Mutations in a minibinder against a Spirochaetia anti-anti-sigma factor

The target was an anti-anti-sigma factor from Spirochaetia.

Target sequence: MPPSCEVTPSYDYACPVLHIKGEFTQDMEKDLEEHYLAIPAGKRGKVVLDFSETQYINSSGIAILIALITRATDEASSLEFAGLSAHFKKVMEIVGLDDFVTMHETLDEAVSPSQES

Starting binder sequence: LSDAELERMIREQIRKSEKKYRKLKREAPKEPTLLRITRRLLRKMVRKFENPEVPPADLLEALQTFRGALKYLIKKAEEARRANGLPVDDTDDD

Modelled complex:
């Protein structure tokens, strides 16, 4: 009924950011992959997924993240997460995704440092 | 041959075999990255059952979520094999 998902890229940070809004489920898969692949390969060294406006993540969403982590690993790229709720961060850590990605509390932490000494 | 000389020869044979195995393993096709990652996640979750500080409800939720994620990944892998004309369930060759 409501739109379940939206991926919005931002290139205004020191690294590409993909903002995930709404419900992160199988409906997100194509859109997320398209935006990830649209990032030039030379700039995919570090990519941040921003979950600060994500309302829900189901098992299909976790599978999509595993698949994206797999692609990043094959490309020797770094994938990082930001803004996960305490609940979803706990779930992902128990599943073990923290072995493959850094999970930042805020987007600002994930995209820093850009101006610091 | 003394016992010391025989032992040295056996140790050298073992060292040569290990070196050859490491070279062969390095040159062999790598297992699919997806399989390696999912296996590592599964092992990590199994170890969480041994950690008394993980609340059982949180562990159950994570396990159910991971199980669903594996089902989805397997489904996508099977769909990709069919789309590329590759066999699914090769144990039935007839």
């Amino acid at each position: 009924m409501p739109p379940s998902c939206e991926v919005t890229p931002s290139y205004d940070y020191a690294c590409p950011v993909l903002h995930i809004k709404g419900e992160f489920t199988q409906d997100m898969e194509k859109d997320l992959e398209e935006h990830y692949l649209a990032i030039p390969a030379g700039k995919r060294g570090k990519v941040v997924l921003d979950f600060s406006e994500t309302q829900y993540i189901n098992s299909s969403g976790i599978a999509i993240l595993i698949a994206l982590i797999t692609r990043a690993t094959d490309e020797a790229s770094s994938l990082e997460f930001a803004g996960l709720s305490a609940h979803f961060k706990k779930v992902m850590e128990i599943v073990g995704l923290d072995d493959f990605v850094t999970m930042h509390e805020t987007l600002d932490e994930a995209v820093s440092p850009s101006q610091e000494s | 041959l003394s016992d010391a000389e025989l032992e040295r020869m056996i140790r050298e044979q073992i060292r040569k075999s290990e070196k050859k195995y490491r070279k062969l393993k390095r040159e062999a096709p790598k297992e699919p990255t997806l399989l390696r990652i999912t296996r590592r996640l599964l092992r990590k979750m199994v170890r969480k059952f041994e950690n008394p500080e993980v609340p059982p409800a949180d562990l159950l939720e994570a396990l159910q979520t991971f199980r669903g994620a594996l089902k989805y990944l397997i489904k996508k892998a099977e769909e990709a094999r069919r789309a590329n004309g590759l066999p699914v369930d090769d144990t039935d060759d007839d």

All structures and outcomes here were computed, so they are plausible predictions that no measurement has confirmed.

1. The first mutant carried p.Asp58Asn in the binder's third helix, and predicted affinity fell sharply. Asp58 had formed a salt bridge with target Lys90, whereas the neutral asparagine lay against target Ile94. The two side chains are similar in size, so the missing charge was the likely cause. Binder Glu61 also lost contact with target Val91.

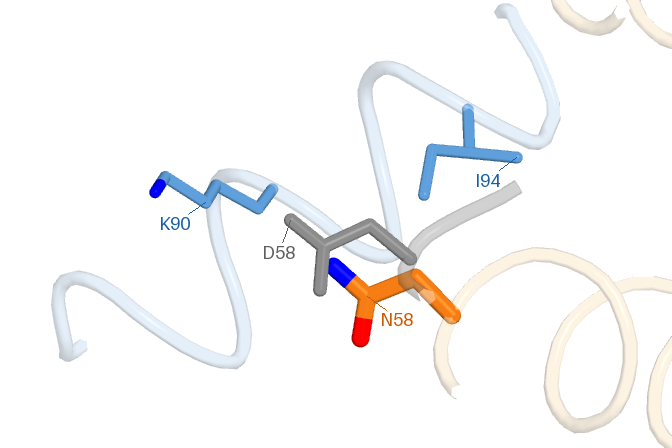
The p.Asp58Asn site, with the old side chain in gray, the new one in orange, and target Lys90 and Ile94 in blue. The close-ups each come from a single predicted structure, whose polar contacts are dashed; only those that persist from model to model count as bonds in the text.

2. Combining p.Leu41Phe and p.Lys44Tyr in helix 2 with p.Asp58Gln lowered predicted affinity greatly. Leu41 had occupied a hydrophobic patch around target Ile66, Val95, Leu97 and Phe100, and Lys44 had paired with target Asp98 and Asp99. The mutant could not be placed reliably on the target, leaving its contacts unknown.

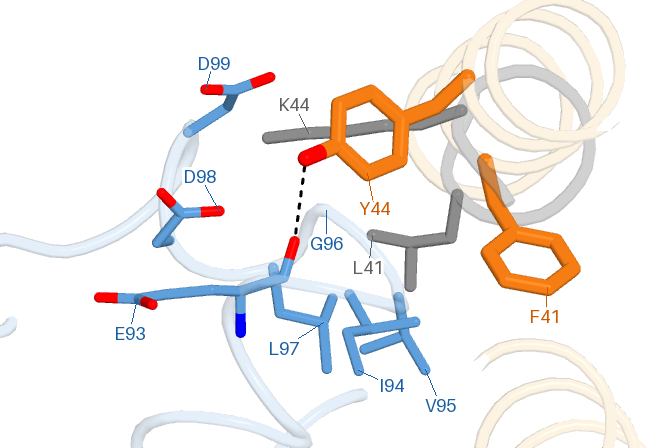
Mutations p.Lys44Tyr and p.Leu41Phe beside the target stretch from Glu93 to Asp99.

3. With p.Pro56Leu in helix 3, predicted affinity was essentially unchanged, and the starting design was kept. Neither side chain touched the target consistently. Elsewhere, binder Asp58 gained contact with target Ile94, and binder Lys44 lost its salt bridge to target Asp98.

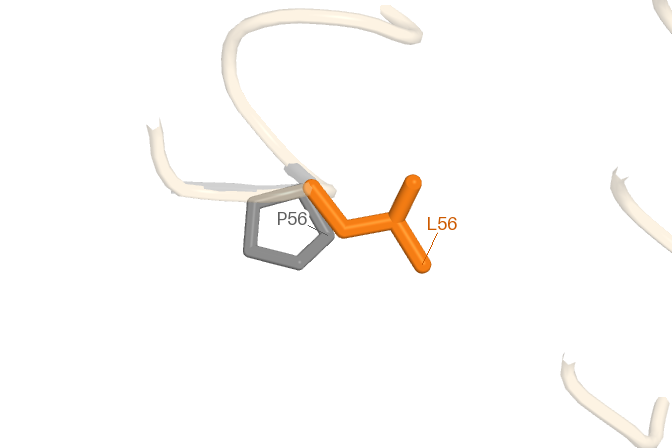
The p.Pro56Leu site, with no target residue near enough to draw.

4. The helix 2 mutation p.Ile37Leu brought a large fall in predicted affinity. Leucine kept the contacts with target Ile69 and Phe100 but lost the one with Thr70. Both side chains are hydrophobic, which suggested that the branching of isoleucine fitted this surface better.

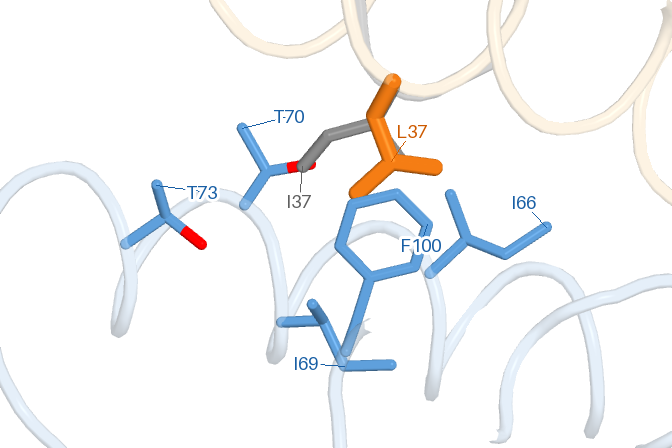
Mutation p.Ile37Leu among target Ile66, Ile69, Thr70, Thr73 and Phe100.

5. After p.Asp58Pro, predicted affinity dropped steeply. The salt bridge to target Lys90 disappeared, and proline only grazed target Ile94. Proline may also have strained the helix, but the loss of charge was what it shared with asparagine.

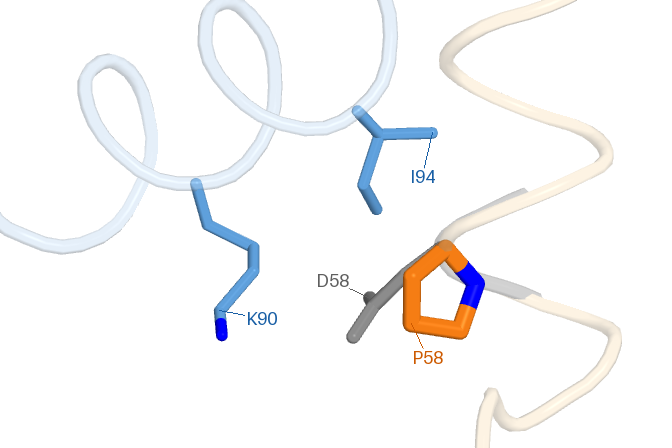
Mutation p.Asp58Pro near target Lys90 and Ile94.

6. A mutant bearing p.Arg40Glu, p.Asp58Phe and p.Lys76Arg fell far below the starting design in predicted affinity. In helix 2, Glu40 still touched target Phe100 but lost arginine's salt bridge to target Asp99. Phe58 rested against target His87, Lys90 and Ile94 without an ion pair. In helix 3, Arg76 kept the bridge to target Glu29 and added one to target Glu33, a gain that the lost pairs perhaps outweighed.

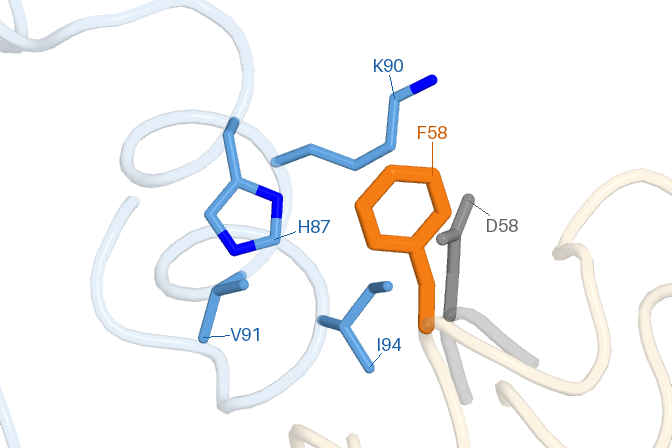
Mutation p.Asp58Phe with target His87, Lys90, Val91 and Ile94.

7. Introducing p.Ala69Met in helix 3 raised predicted affinity greatly, making this the best design so far. Alanine had contacted target Ile62 and Ala63; methionine kept both and reached target Ile66, plausibly covering more hydrophobic surface. Binder Lys48 gained a hydrogen bond to the backbone of target Ile94, while binder Leu41 let go of target Ile66, and binder Lys44 of target Gly96 and Asp98.

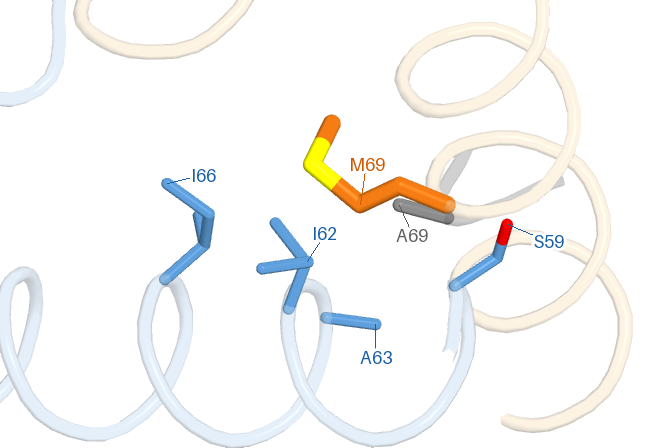
Mutation p.Ala69Met facing target Ser59, Ile62, Ala63 and Ile66.

8. When p.Glu18Arg was added to the Met69 design, predicted affinity fell markedly. Neither residue at this helix 1 position engaged the target steadily, so no direct contact explained the result. The interface did shift: among other changes, binder Met45 lost target Val95, binder Val54 lost target Ile94, and binder Leu41 regained target Ile66.

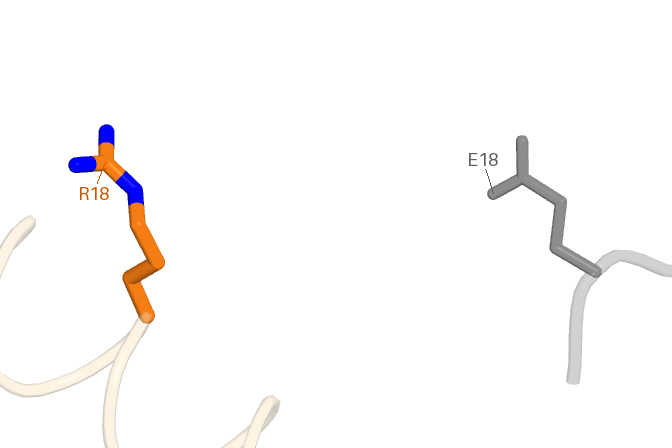
The p.Glu18Arg site, with the old binder overlaid on the new pose and no target residue close enough to show.

9. Together, p.Leu41Asn, p.Thr65Ile and p.Leu73Ser caused a steep fall in predicted affinity, and no dependable complex emerged. In helix 3, Thr65 had contacted target Ser59 and Val91, and Leu73 target Ala63. Replacing two interface leucines with polar residues may have been costly, though the effects could not be separated.

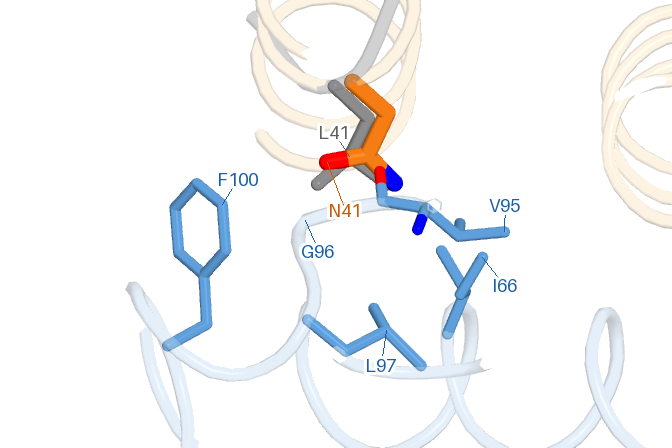
Mutation p.Leu41Asn with target Ile66, Val95, Gly96, Leu97 and Phe100.

10. For p.Leu34Ala, p.Lys44Gln and p.Leu59Ala, predicted affinity was far lower and the binding mode uncertain. Leu34 in helix 2 had brushed target Ile66 and Thr70, and Leu59 in helix 3 target Ile94. Shortening them may have loosened the binder's own packing, and glutamine lacked the charge that had paired Lys44 with target Asp99.

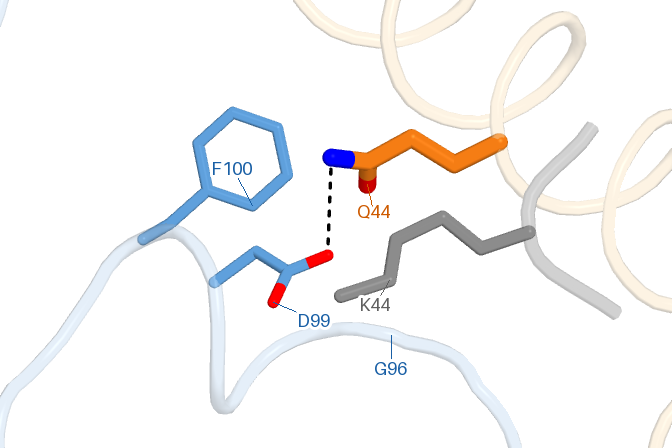
Mutation p.Lys44Gln beside target Gly96, Asp99 and Phe100.

11. The next mutant combined p.Leu41Tyr with p.Ala62Gly and p.Gln64Met in helix 3. Predicted affinity fell heavily. Tyr41 gained target Ile66 but lost Val95, while Gly62 gave up alanine's contact with target Ile94 and only skimmed Val95. Position 64 made no lasting contact before or after. A hydroxyl in a hydrophobic patch or a flexible glycine in a helix could each have contributed.

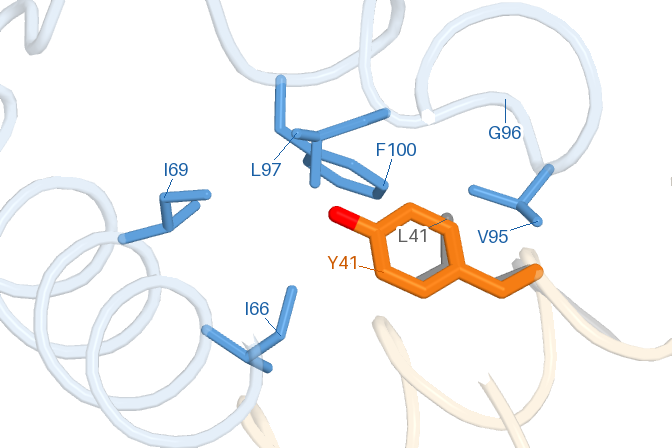
Mutation p.Leu41Tyr among target Ile66, Ile69, Val95, Leu97 and Phe100.

12. With p.Ile37Ala, p.Arg40Ser and p.Phe66Leu, predicted affinity dropped sharply, and the binder's position was unresolved. Ile37 and Arg40 had both met target Phe100, with Arg40 also bridging to target Asp99, while Phe66 in helix 3 had lightly touched target Val95. The smaller side chains probably offered too little contact.

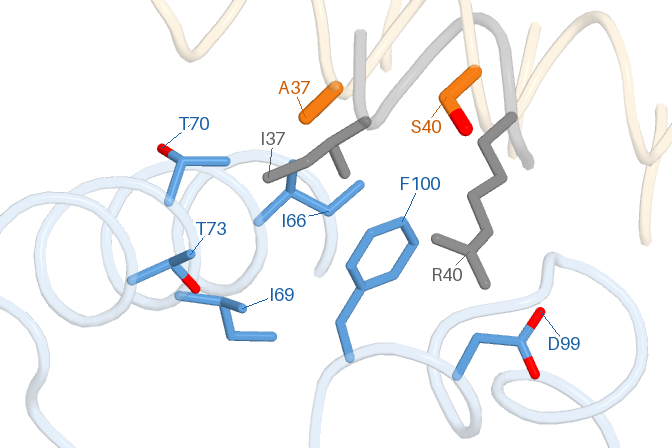
Mutations p.Ile37Ala and p.Arg40Ser near target Ile66, Ile69, Thr70, Asp99 and Phe100.

13. The loop mutation p.Pro52Lys left predicted affinity about level and was not retained. Neither proline nor lysine made a persistent contact with the target.

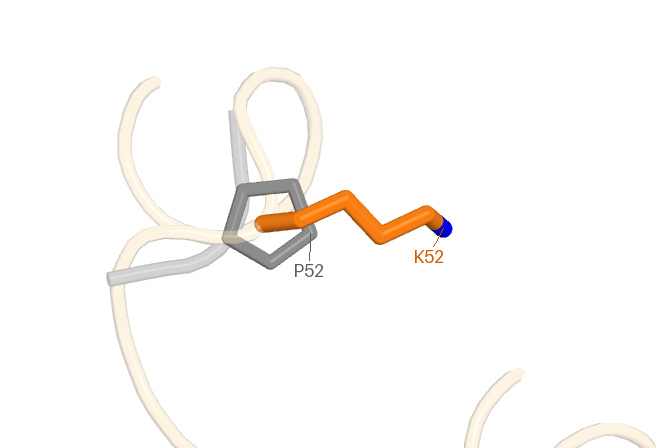
The p.Pro52Lys site, too far from the target for any of its residues to appear.

14. Making p.Leu34Phe, p.Met69His and p.Leu73Pro reduced predicted affinity greatly. Phe34 made fuller contact than leucine, meeting target Ile66, Ala67 and Thr70, and His69 kept methionine's partners, but Pro73 scarcely reached target Ala63. Proline may have disrupted helix 3, and polar histidine may have suited its hydrophobic neighbors poorly.

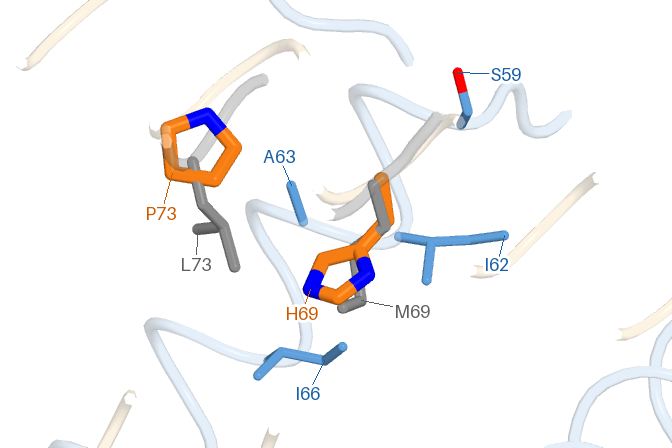
Mutations p.Met69His and p.Leu73Pro opposite target Ser59, Ile62, Ala63 and Ile66.

15. With p.Glu31Asn, p.Pro56Leu and the reversion p.Met69Ala, predicted affinity rose, and this became the best design so far. Loop residue Asn31 brushed target Thr70, where glutamate had made no steady contact, and Leu56 stayed off the interface. Ala69 no longer reached target Ile66, but binder Leu41 did again, and binder Thr65 exchanged target Val91 for Ile62. Only Asn31 distinguished this sequence from mutant 3, which pointed to position 31, at least alongside Leu56. Its faint contact did little to explain the gain.

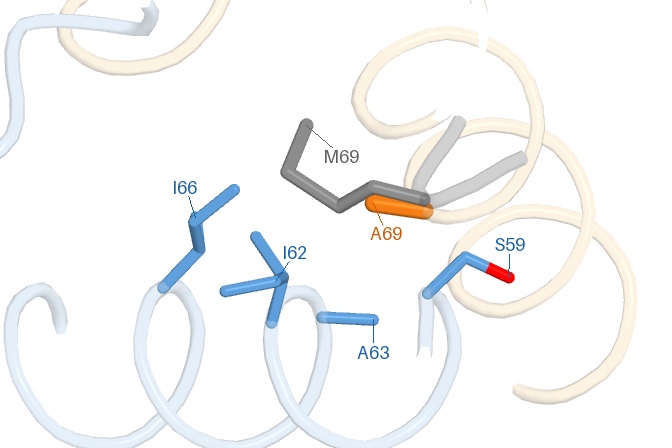
Mutation p.Met69Ala with target Ser59, Ile62, Ala63 and Ile66.

16. On that new background, p.Leu41Ile, p.Thr65Ile and p.Glu78Lys made no appreciable difference to predicted affinity and were not kept. Ile41 held target Ile66, Val95 and Phe100 but lost Gly96 and Leu97. Ile65 met target Ser59 and Ile62 as threonine had, and position 78 in helix 3 remained out of steady contact. Binder Lys48 lost its hydrogen bonds to the target backbone.

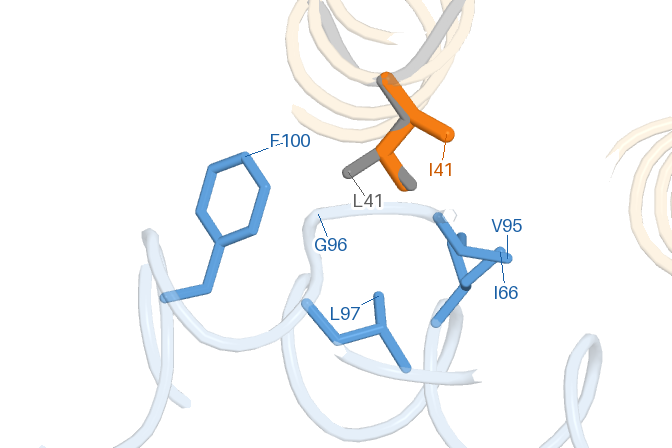
Mutation p.Leu41Ile among target Ile66, Val95, Gly96, Leu97 and Phe100.

17. The combination of p.Asn31Tyr, p.Leu34His and p.Lys44Asn lowered predicted affinity. Tyr31 lost the light touch on target Thr70, while His34 lay more fully against that residue than leucine had. Asn44 replaced the salt bridge to target Asp99 with a hydrogen bond, a plausible cost that was not tested alone.

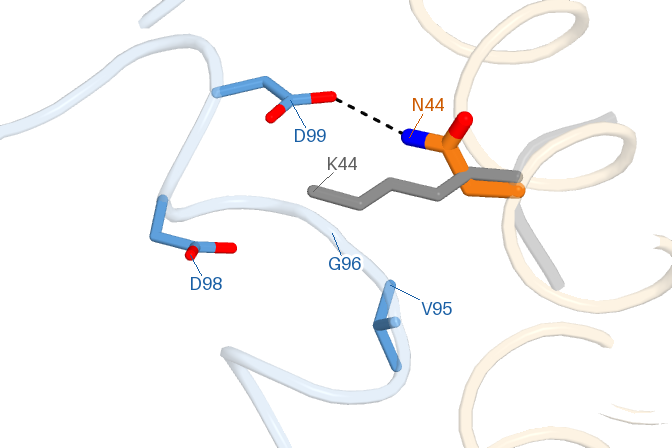
Mutation p.Lys44Asn near target Val95, Gly96, Asp98 and Asp99.

18. After p.Asn31Arg, p.Arg40Lys and p.Leu73Met, predicted affinity held roughly steady, and the best design so far stayed in place. Arg31 grazed target Thr70 as asparagine had. Lys40 lost the bridge to target Asp99 and most of the contact with Phe100. Possibly in compensation, Met73 reached target Ile66 as well as Ala63, and binder Thr65 regained target Val91.

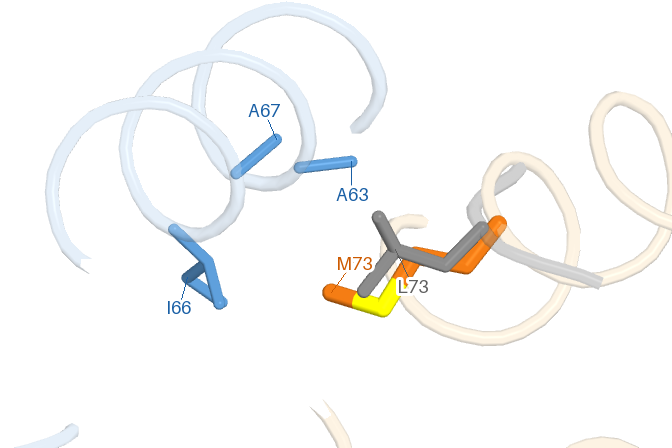
Mutation p.Leu73Met beside target Ala63, Ile66 and Ala67.

The best design overall was mutant 15, which differed from the start only by p.Glu31Asn and p.Pro56Leu. Its predicted affinity was far higher than that of the starting design, and its interface was modelled with confidence.

Final binder sequence: LSDAELERMIREQIRKSEKKYRKLKREAPKNPTLLRITRRLLRKMVRKFENPEVPLADLLEALQTFRGALKYLIKKAEEARRANGLPVDDTDDD

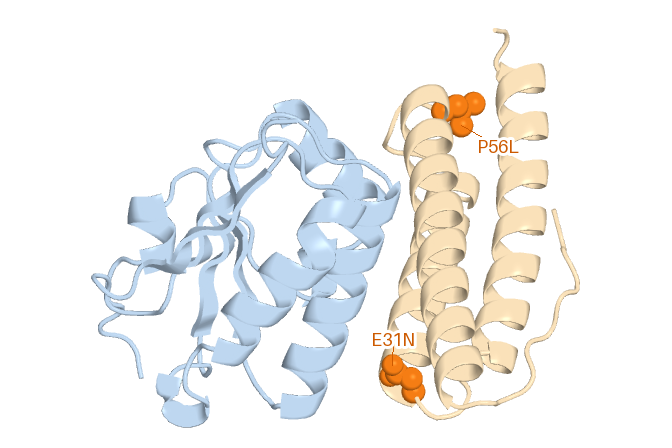
The whole final complex, with the target in pale blue, the binder in pale orange and the side chains that differ from the start as orange spheres.

The predictions favored a binder whose second and third helices covered the target's hydrophobic surface, with charge pairs around it. The clearest needs were branched Ile37 against target Ile69, Thr70 and Phe100, and acidic Asp58 opposite target Lys90. Combined mutations suggested keeping leucine or isoleucine at binder position 41 and basic residues at 40 and 44, near target Asp99. Binder position 69 accommodated alanine or methionine, and Asn31 appeared preferable to glutamate. Binder Thr33, Lys48, Glu61 and Tyr72 supplied hydrogen bonds but were never varied, and Lys76 paired with target Glu29.

The predictions argued against removing the charge at binder position 58, reshaping Ile37, or placing arginine at position 18, even though it lay outside the interface. Less certainly, they disfavored polar or aromatic residues at 41, neutral ones at 44, and glycine or proline along the contact face of helix 3.